# Side-chain swaps in a nanobody against an LpdD-like protein

The target was the LpdD-like chaperone-like domain-containing protein from Schekmanbacteria bacterium.

Target sequence: MKISSGKGRTKVTIEARILGNDLLISLYGGTKPHIGAVALSVTRRSLKNRKKKSASTSILTLTGHKDDLIAKSVAEKVSTELGRNVVVAAGVHIEKAKDEEILKIIEESEKCADKIIRRFTSMK

Starting nanobody, numbered sequentially along the chain: QVQLVETGGGLVQPGGSLRLSCTASGFTKHIIFMTWYRQAPGKQRELVAVIRVDDNSTNYTDSVRGRFTISRDNTKNMVYLQMNSLKPEDTAVYYCNVNSSSSWGQGTQVTVSS

Predicted structure:
């Protein structure tokens, strides 16, 4: 499953593969897509409210702060919402990125995660 | 899931200031960044500011840079937006978020009018 959001330098692409009950996700974009961080989110019930879902995330960082942010946030969001374990390999690189472009990458990554969640929620 | 409550909106004259607050509660142990968005009538919600928890670094959209300041309270899961030199085009419902979660609060209305 492959979904994109945005245009040009800030376009983000997400790909998801089902591994049993778990998800393997790649998230990439920018002018030089790569792998900069890998996040593993493990689903769990909230300790304060057992009816509420949550996820615990571990992360391995290869290149920089931006990829770890995106990898962790997307993995945690998808795992929490779908109640599945999720791995996200993320790599979005924009040479000499402006603040506006950094904000746009975050927004487009959020949209990609939302689209994945909707697709898997509707699959029954 | 995280629960988000925004406060501090209101009616203000152009050039005025407001300080927005957001409380994040629920399962929020690993917050890595916090954000403010706004949505003007008939428009899509847009991200206006982000702050990273690990080093407090910030990024802003061009239309608010120099006028708005995002900040956080280390002792609580709270994020603030100090809005100075407000303009009519800043009129919107403002929303916070943490880690780009799927949860949204009610938002807080900011109206800038003469």
């Amino acid at each position: 499953m492959k979904i994109s959001s945005g245009k040009g330098r800030t376009k983000v692409t997400i790909e998801a593969r089902i591994l049993g009950n778990d998800l393997l996700i790649s998230l990439y974009g920018g002018t030089k897509p790569h792998i900069g961080a890998v996040a593993l989110s493990v689903t769990r019930r909230s300790l304060k409210n057992r009816k509420k879902k949550s996820a615990s995330t571990s992360i391995l960082t290869l290149t920089g702060h931006k990829d770890d942010l995106i990898a962790k946030s997307v993995a945690e969001k998808v795992s929490t919402e779908l109640g599945r374990n999720v791995v996200v390999a993320a790599g979005v690189h924009i040479e000499k990125a402006k603040d506006e472009e950094i904000l746009k990458i975050i927004e487009e990554s959020e949209k990609c995660a939302d689209k994945i969640i909707r697709r898997f929620t509707s699959m029954k | 899931q995280v629960q988000l409550v925004e406060t501090g909106g209101g009616l203000v004259q152009p050039g005025g200031s407001l300080r927005l607050s957001c409380t994040a509660s629920g399962f929020t142990k690993h917050i890595i960044f916090m954000t403010w968005y706004r949505q003007a009538p008939g428009k899509q919600r847009e991200l206006v500011a982000v702050i990273r928890v690990d080093d407090n670094s910030t990024n802003y959209t061009d239309s608010v840079r120099g006028r708005f300041t995002i900040s956080r309270d280390n002792t609580k899961n709270m994020v603030y937006l100090q809005m100075n030199s407000l303009k009519p085009e800043d009129t919107a419902v403002y929303y916070c978020n943490v880690n780009s979660s799927s949860s949204w609060g009610q938002g807080t209305q900011v109206t800038v009018s003469s």

All structures and binding effects described here were computed, not measured.

## Trial 1: p.His30Tyr/p.Thr58Leu/p.Ser101Asp

In the starting binder, CDR1 His30 grazed target Lys72, CDR2 Thr58 grazed target Asp99, and CDR3 Ser101 had no steady partner. The variant showed reduced predicted binding. It docked differently, with Tyr30 only brushing target His65, Asp68 and Leu69, so the larger ring apparently added little. The starting design remained the incumbent, the base for further swaps.

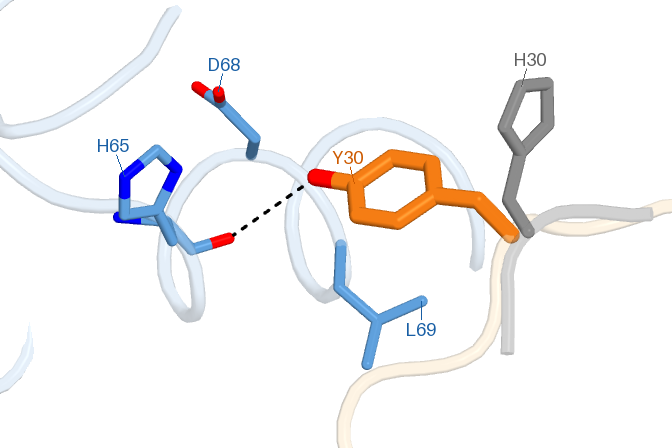
The p.His30Tyr swap, with the old side chain gray, the new one orange, and target His65, Asp68 and Leu69 blue. Only one of the repeated predictions is pictured each time, with dashes for its possible hydrogen bonds; the text follows the consensus of the predictions, so the two can differ.

## Trial 2: p.Phe27Met/p.His30Thr/p.Asn59Val

CDR2 Asn59 hydrogen-bonded to target Asp99 and lay against target Ile102 and Leu103, whereas CDR1 Phe27 and His30 made little or no contact. Modelled binding was weaker than the incumbent's. No reliable pose emerged, but valine cannot form a side-chain hydrogen bond, which may have contributed.

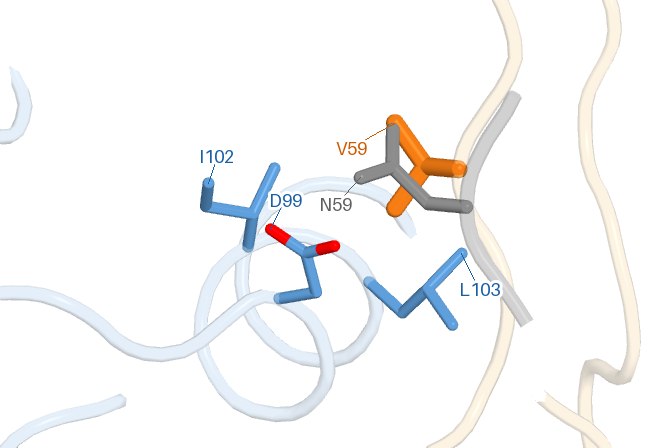
The p.Asn59Val swap beside target Asp99, Ile102 and Leu103.

## Trial 3: p.Phe27Leu/p.Phe33Tyr/p.Arg52Gly

CDR1 Phe33 contacted target Leu69, Ser73 and Ile106, CDR2 Arg52 formed a salt bridge with target Asp68, and Phe27 was unengaged. According to the model, the swaps left binding about the same, and they were not kept. In a shifted pose, Tyr33 hydrogen-bonded to target Glu110 while framework Tyr37 stopped doing so, and binder Asp54 paired with target Lys72. Such gains may have offset the lost contacts.

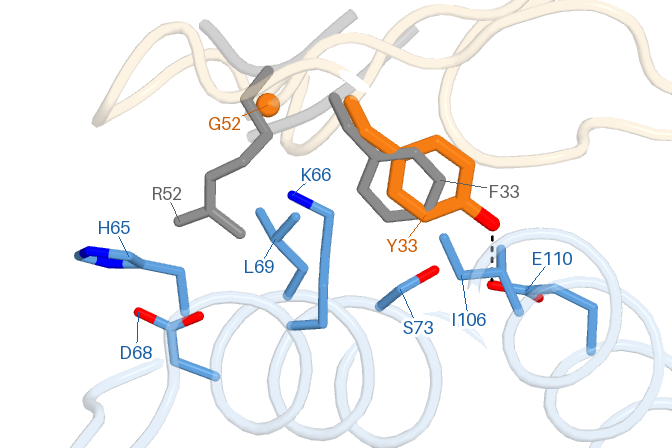
The p.Phe33Tyr/p.Arg52Gly swaps near target Asp68, Leu69, Ile106 and Glu110.

## Trial 4: p.Val50Phe/p.Asn99Asp/p.Ser101Asp

CDR2 Val50 rested on target Leu103 and Ile106, CDR3 Asn99 skimmed target Ser73 and Glu76, and Ser101 was free. With these swaps, predicted affinity fell steeply. The binder could not be placed reliably. Phenylalanine may have crowded the hydrophobic patch, or the aspartates may have repelled target glutamates.

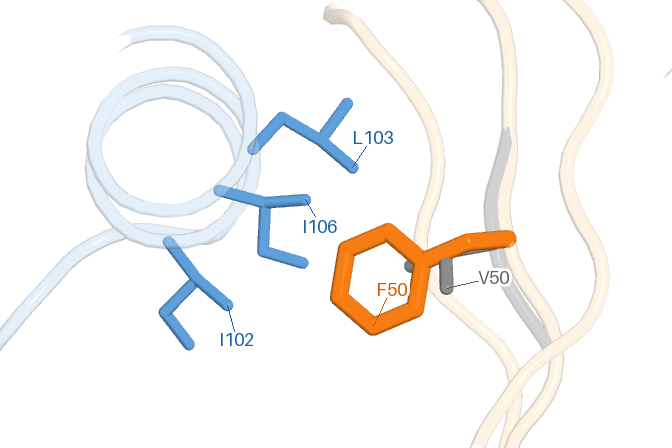
The p.Val50Phe swap beside target Ile102, Leu103 and Ile106.

## Trial 5: p.Phe27Met/p.Asn59Thr/p.Ser102Asn

Binder Asn59, partner of target Asp99, changed alongside the unengaged Phe27 and CDR3 Ser102, which grazed target Lys77 and Glu81. The prediction: a far worse binder. Its pose was uncertain. Threonine, like valine, branches close to the backbone, a shape that may fit position 59 poorly, although both trials also carried p.Phe27Met.

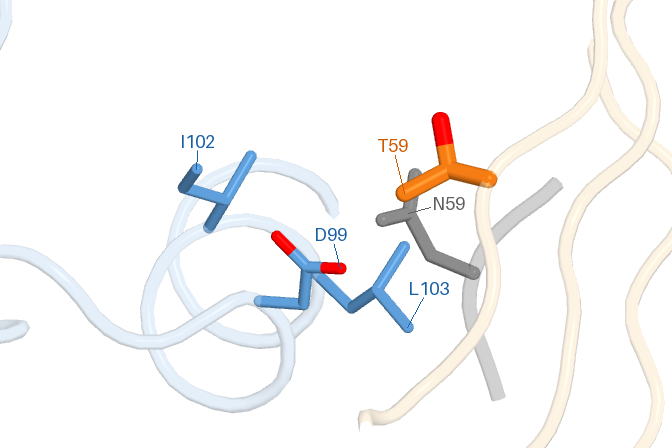
The p.Asn59Thr swap beside target Asp99, Ile102 and Leu103.

## Trial 6: p.Ile32Tyr/p.Asn59His/p.Ser101Gln

CDR1 Ile32 leaned on target Leu69 and Lys72, Asn59 bonded to target Asp99, and Ser101 had no partner. The variant showed improved predicted binding and became the incumbent, carrying all three swaps forward.

Tyr32 lay against target Lys72 and Ser73, hydrogen-bonding to their backbone and to target Glu76. His59 preserved the asparagine's contacts, and Gln101 merely brushed target Lys77. Tyrosine, combining a broad ring with a hydroxyl that isoleucine lacks, was the likeliest contributor, though it was not tested alone.

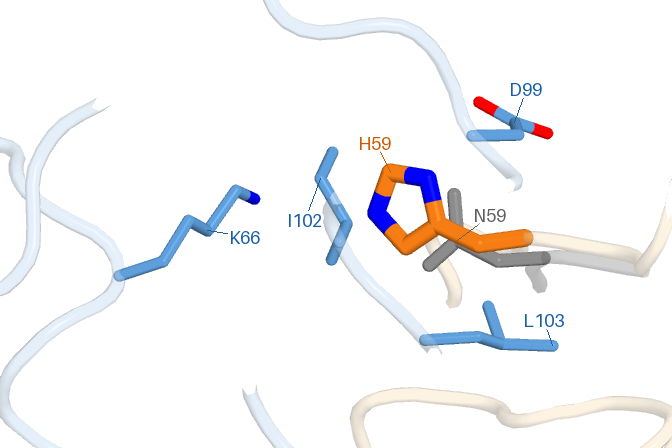
The p.Asn59His swap among target Lys66, Asp99, Ile102 and Leu103.

## Trial 7: p.Val50Thr/p.Asp55Tyr/p.Ser100Thr

In the new incumbent, Val50 touched target Ile106, CDR3 Ser100 hydrogen-bonded to target Glu110, and CDR2 Asp55 was free. The variant's computed binding was weaker than the incumbent's. The binder adopted another pose, with Thr100 bonding to target Lys104 and Glu107 and Tyr55 meeting target Glu76. Thr50 made only faint contact, perhaps because a hydroxyl suited the hydrophobic patch poorly.

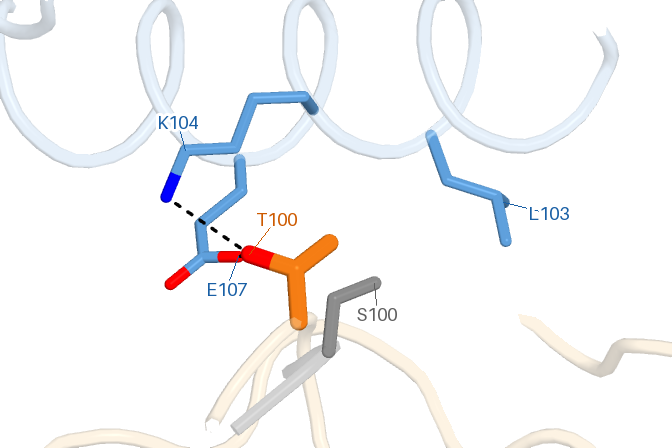
The p.Ser100Thr swap near target Leu103, Lys104 and Glu107.

## Trial 8: p.Lys29Ala/p.Asp55Thr/p.Thr58Pro

Neither CDR1 Lys29 nor CDR2 Asp55 had a steady partner, and Thr58 only skimmed target Asp99. According to the model, the swaps decreased binding. The new residues made glancing contacts, and Tyr32 lost its bond to the backbone of target Lys72. These small changes did not clearly explain the result.

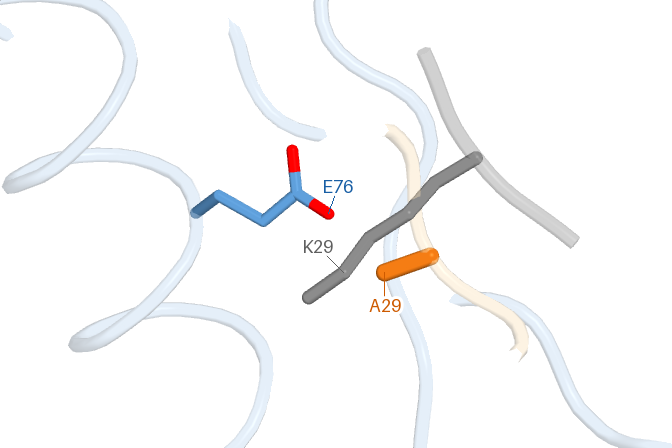
The p.Lys29Ala swap beside target Glu76.

## Trial 9: p.Tyr32Ile/p.His59Asn/p.Ser100Arg

Tyr32 and His59, bonded to target Glu76 and Asp99 respectively, reverted to their starting identities, while arginine replaced Ser100 beside target Glu110. Predicted affinity dropped sharply, and no dependable pose remained. Losing the tyrosine probably hurt, and arginine may have been too long despite its complementary charge.

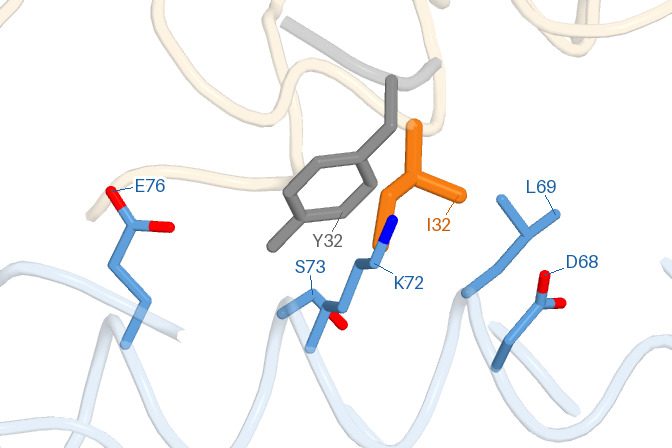
The p.Tyr32Ile swap near target Lys72, Ser73 and Glu76.

## Trial 10: p.Lys29Asp/p.Tyr32Ser/p.Ser57Lys

Tyr32 engaged target Lys72, Ser73 and Glu76, whereas Lys29 and CDR2 Ser57 lacked lasting contacts. The computed result: a much worse binder. Ser32 retained only packing against target Lys72, suggesting that a hydroxyl needed the ring's reach. A new salt bridge from Asp29 to target Arg44 did not compensate.

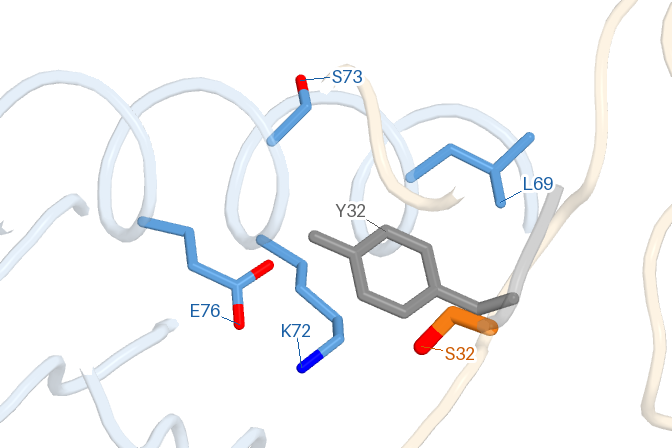
The p.Tyr32Ser swap near target Leu69, Lys72, Ser73 and Glu76.

## Trial 11: p.Phe33Lys/p.Ser100Asp/p.Ser102Leu

Phe33 covered target Leu69 and Ser73, while binder Ser100 and Ser102 hydrogen-bonded to target Glu110 and Glu81 respectively. The variant showed greatly reduced predicted binding, without a trustworthy pose. Lysine beside a leucine and aspartate facing a glutamate were both plausible penalties.

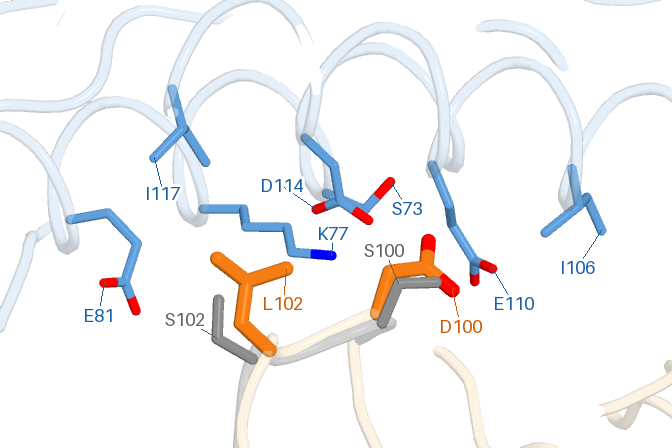
The p.Ser100Asp/p.Ser102Leu swaps near target Lys77, Glu81 and Glu110.

## Trial 12: p.Tyr32Phe/p.Arg52Lys/p.Ser102Thr

These conservative swaps altered the binder's polar partners for target Glu76, Asp68 and Glu81 respectively. Modelled binding was far weaker than the incumbent's. With the pose unresolved, contacts could not identify the cause, although removing the Tyr32 hydroxyl was a reasonable suspect.

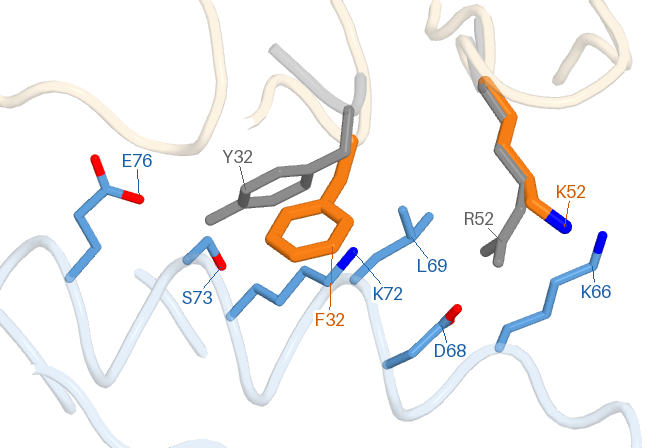
The p.Tyr32Phe/p.Arg52Lys swaps near target Asp68, Lys72 and Glu76.

## Trial 13: p.Tyr32Leu/p.Phe33Leu/p.Ser100Arg

The rings of Tyr32 and Phe33 spanned target Leu69, Lys72 and Ser73, and binder Ser100 bonded to target Glu110. According to the model, the swaps decreased binding severely. No convincing pose formed, possibly because leucines could not replace the flat aromatic surfaces or because arginine crowded position 100.

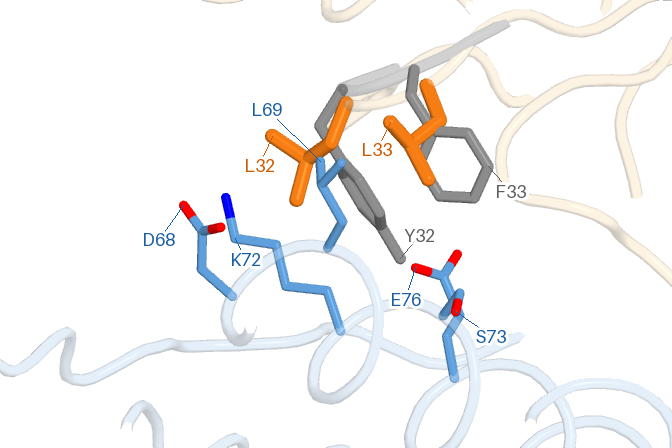
The p.Tyr32Leu/p.Phe33Leu swaps near target Leu69, Lys72 and Ser73.

## Trial 14: p.Tyr32Trp/p.Arg52Asp/p.Asn99Leu

Tyr32 bonded to target Glu76, Arg52 paired with target Asp68, and Asn99 grazed target Ser73 and Glu76. Where these swaps were made, predicted affinity declined. Trp32 kept the tyrosine's packing without its hydrogen bonds, a loss that may have outweighed new contacts from Asp52 to target Lys66 and from Leu99 to target Ile106 and Glu110.

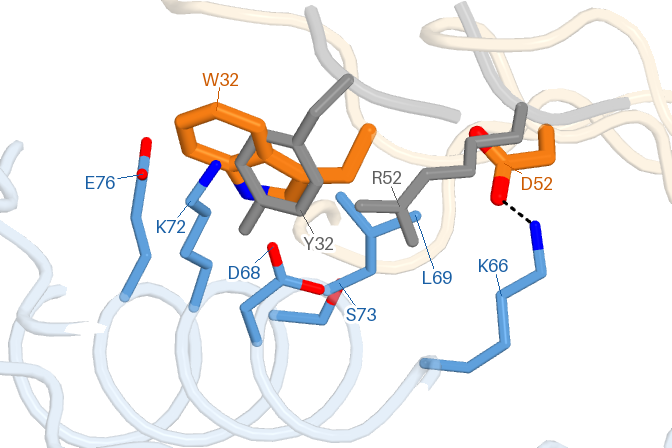
The p.Tyr32Trp/p.Arg52Asp swaps near target Lys66, Asp68, Lys72 and Ser73.

## Trial 15: p.Phe33Trp/p.Asn99Leu/p.Ser100Gly

Phe33 sat on target Leu69 and Ser73, binder Asn99 made only light contacts, and Ser100 bonded to target Glu110. The prediction: a far poorer binder. Trp33 hydrogen-bonded to target Ser73 and Glu110, but Gly100 made no steady contact, and binder Tyr32, Tyr37 and Arg52 each lost a polar interaction. The larger ring may have displaced its neighbours.

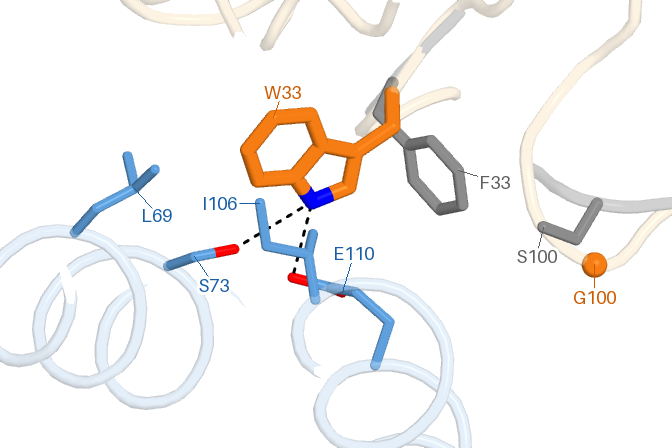
The p.Phe33Trp/p.Ser100Gly swaps near target Leu69, Ser73, Ile106 and Glu110.

## Trial 16: p.His59Asn/p.Ser100Asn/p.Ser102Asn

The three outgoing residues hydrogen-bonded to target Asp99, Glu110 and Glu81 respectively. The variant showed sharply reduced predicted binding. Asn59 reproduced the histidine's contacts, but Asn100 and Tyr37 lacked hydrogen bonds to target Glu110, and Asn102 switched to target Lys77. The CDR3 swaps therefore seemed the likelier cause.

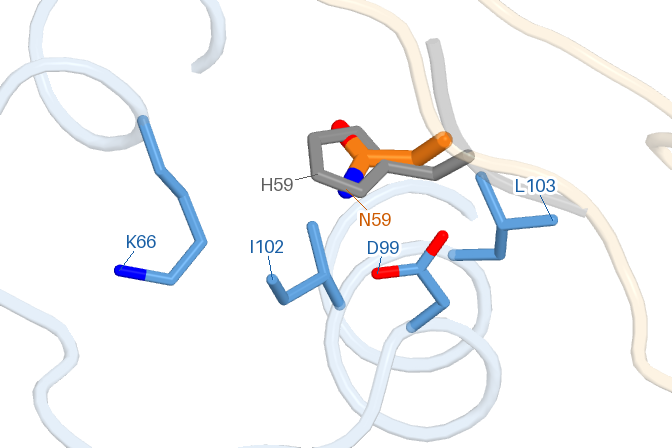
The p.His59Asn swap beside target Asp99, Ile102 and Leu103.

## Trial 17: p.Ser57Tyr/p.Thr58Arg/p.Ser102Tyr

Ser57 was unengaged, Thr58 brushed target Asp99, and Ser102 bonded to target Glu81. Computed binding was much weaker than the incumbent's. The model settled on no clear pose, so crowding by three larger side chains remained a conjecture.

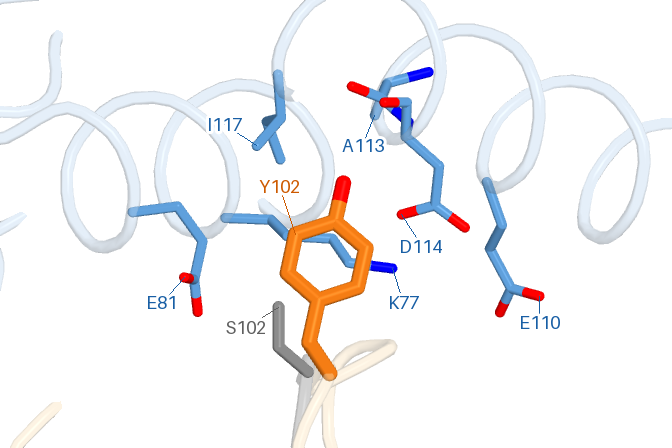
The p.Ser102Tyr swap near target Lys77, Glu81 and Ile117.

## Trial 18: p.Lys29Arg/p.Val50Leu/p.Arg52Asn

Lys29 was free, Val50 touched target Ile106, and Arg52 paired with target Asp68 while resting on target Leu69. According to the model, the swaps increased binding, and all three were kept.

Arg29 reached target Glu76 and Thr80, and Leu50 covered both target Leu103 and Ile106. Asn52 stayed against target Leu69 without the salt bridge, while Phe33 traded target Ser73 for target Ile106 and Glu110. Broader packing probably outweighed the lost bridge and the lost hydrogen bonds from Tyr37 to target Glu110 and from Tyr32 to the target Lys72 backbone. No single swap could be credited.

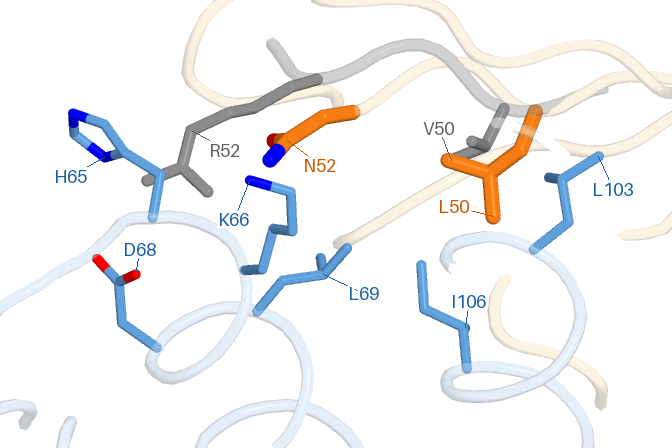
The p.Val50Leu/p.Arg52Asn swaps near target Asp68, Leu69, Leu103 and Ile106.

## The design carrying p.Lys29Arg/p.Ile32Tyr/p.Val50Leu/p.Arg52Asn/p.Asn59His/p.Ser101Gln

The best design combined the swaps of trials 6 and 18. It had a confidently modelled interface and was predicted to bind far better than the start.

Final sequence: QVQLVETGGGLVQPGGSLRLSCTASGFTRHIYFMTWYRQAPGKQRELVALINVDDNSTHYTDSVRGRFTISRDNTKNMVYLQMNSLKPEDTAVYYCNVNSQSSWGQGTQVTVSS

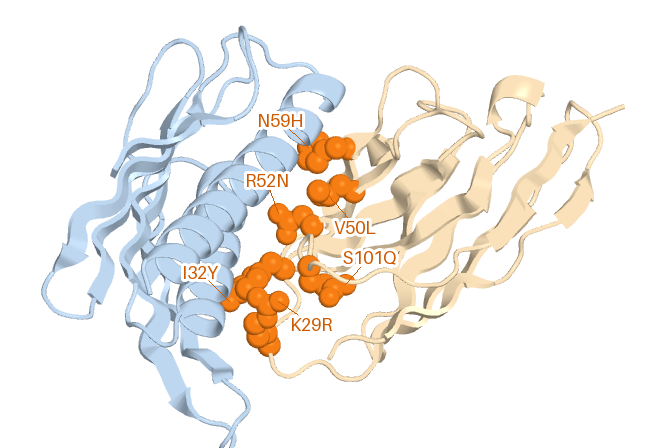
The final complex, with the target pale blue, the binder pale orange and side chains differing from the start as orange spheres.

## What the predictions favored

The predictions favored a binder lying across two helical stretches of the target, His65 to Thr80 and Asp99 to Glu110. Against the first, they preferred tyrosine at binder position 32, packing on target Lys72 and Ser73 and hydrogen-bonding to target Glu76. Every variant replacing it fared worse, though always alongside other swaps. Arg29 extended this contact, and Phe33 bridged both helices. Tyrosine appeared tolerable at 33, whereas lysine, leucine and tryptophan occurred only in much poorer variants.

Against the second stretch, they favored a medium aliphatic residue at 50 for target Leu103 and Ile106, and histidine or asparagine at 59 for target Asp99. Framework Tyr60, Asp62 and Arg65 supported the interface at target Asp99 and Glu100. Serine was preferred at binder position 100, beside target Glu110, while the salt bridge to target Asp68 was dispensable.

With the caveat that no swap was isolated, the predictions argued against aromatic or polar residues at 50, valine or threonine at 59, added acidic residues in CDR3, and replacing the small serines at 100 and 102.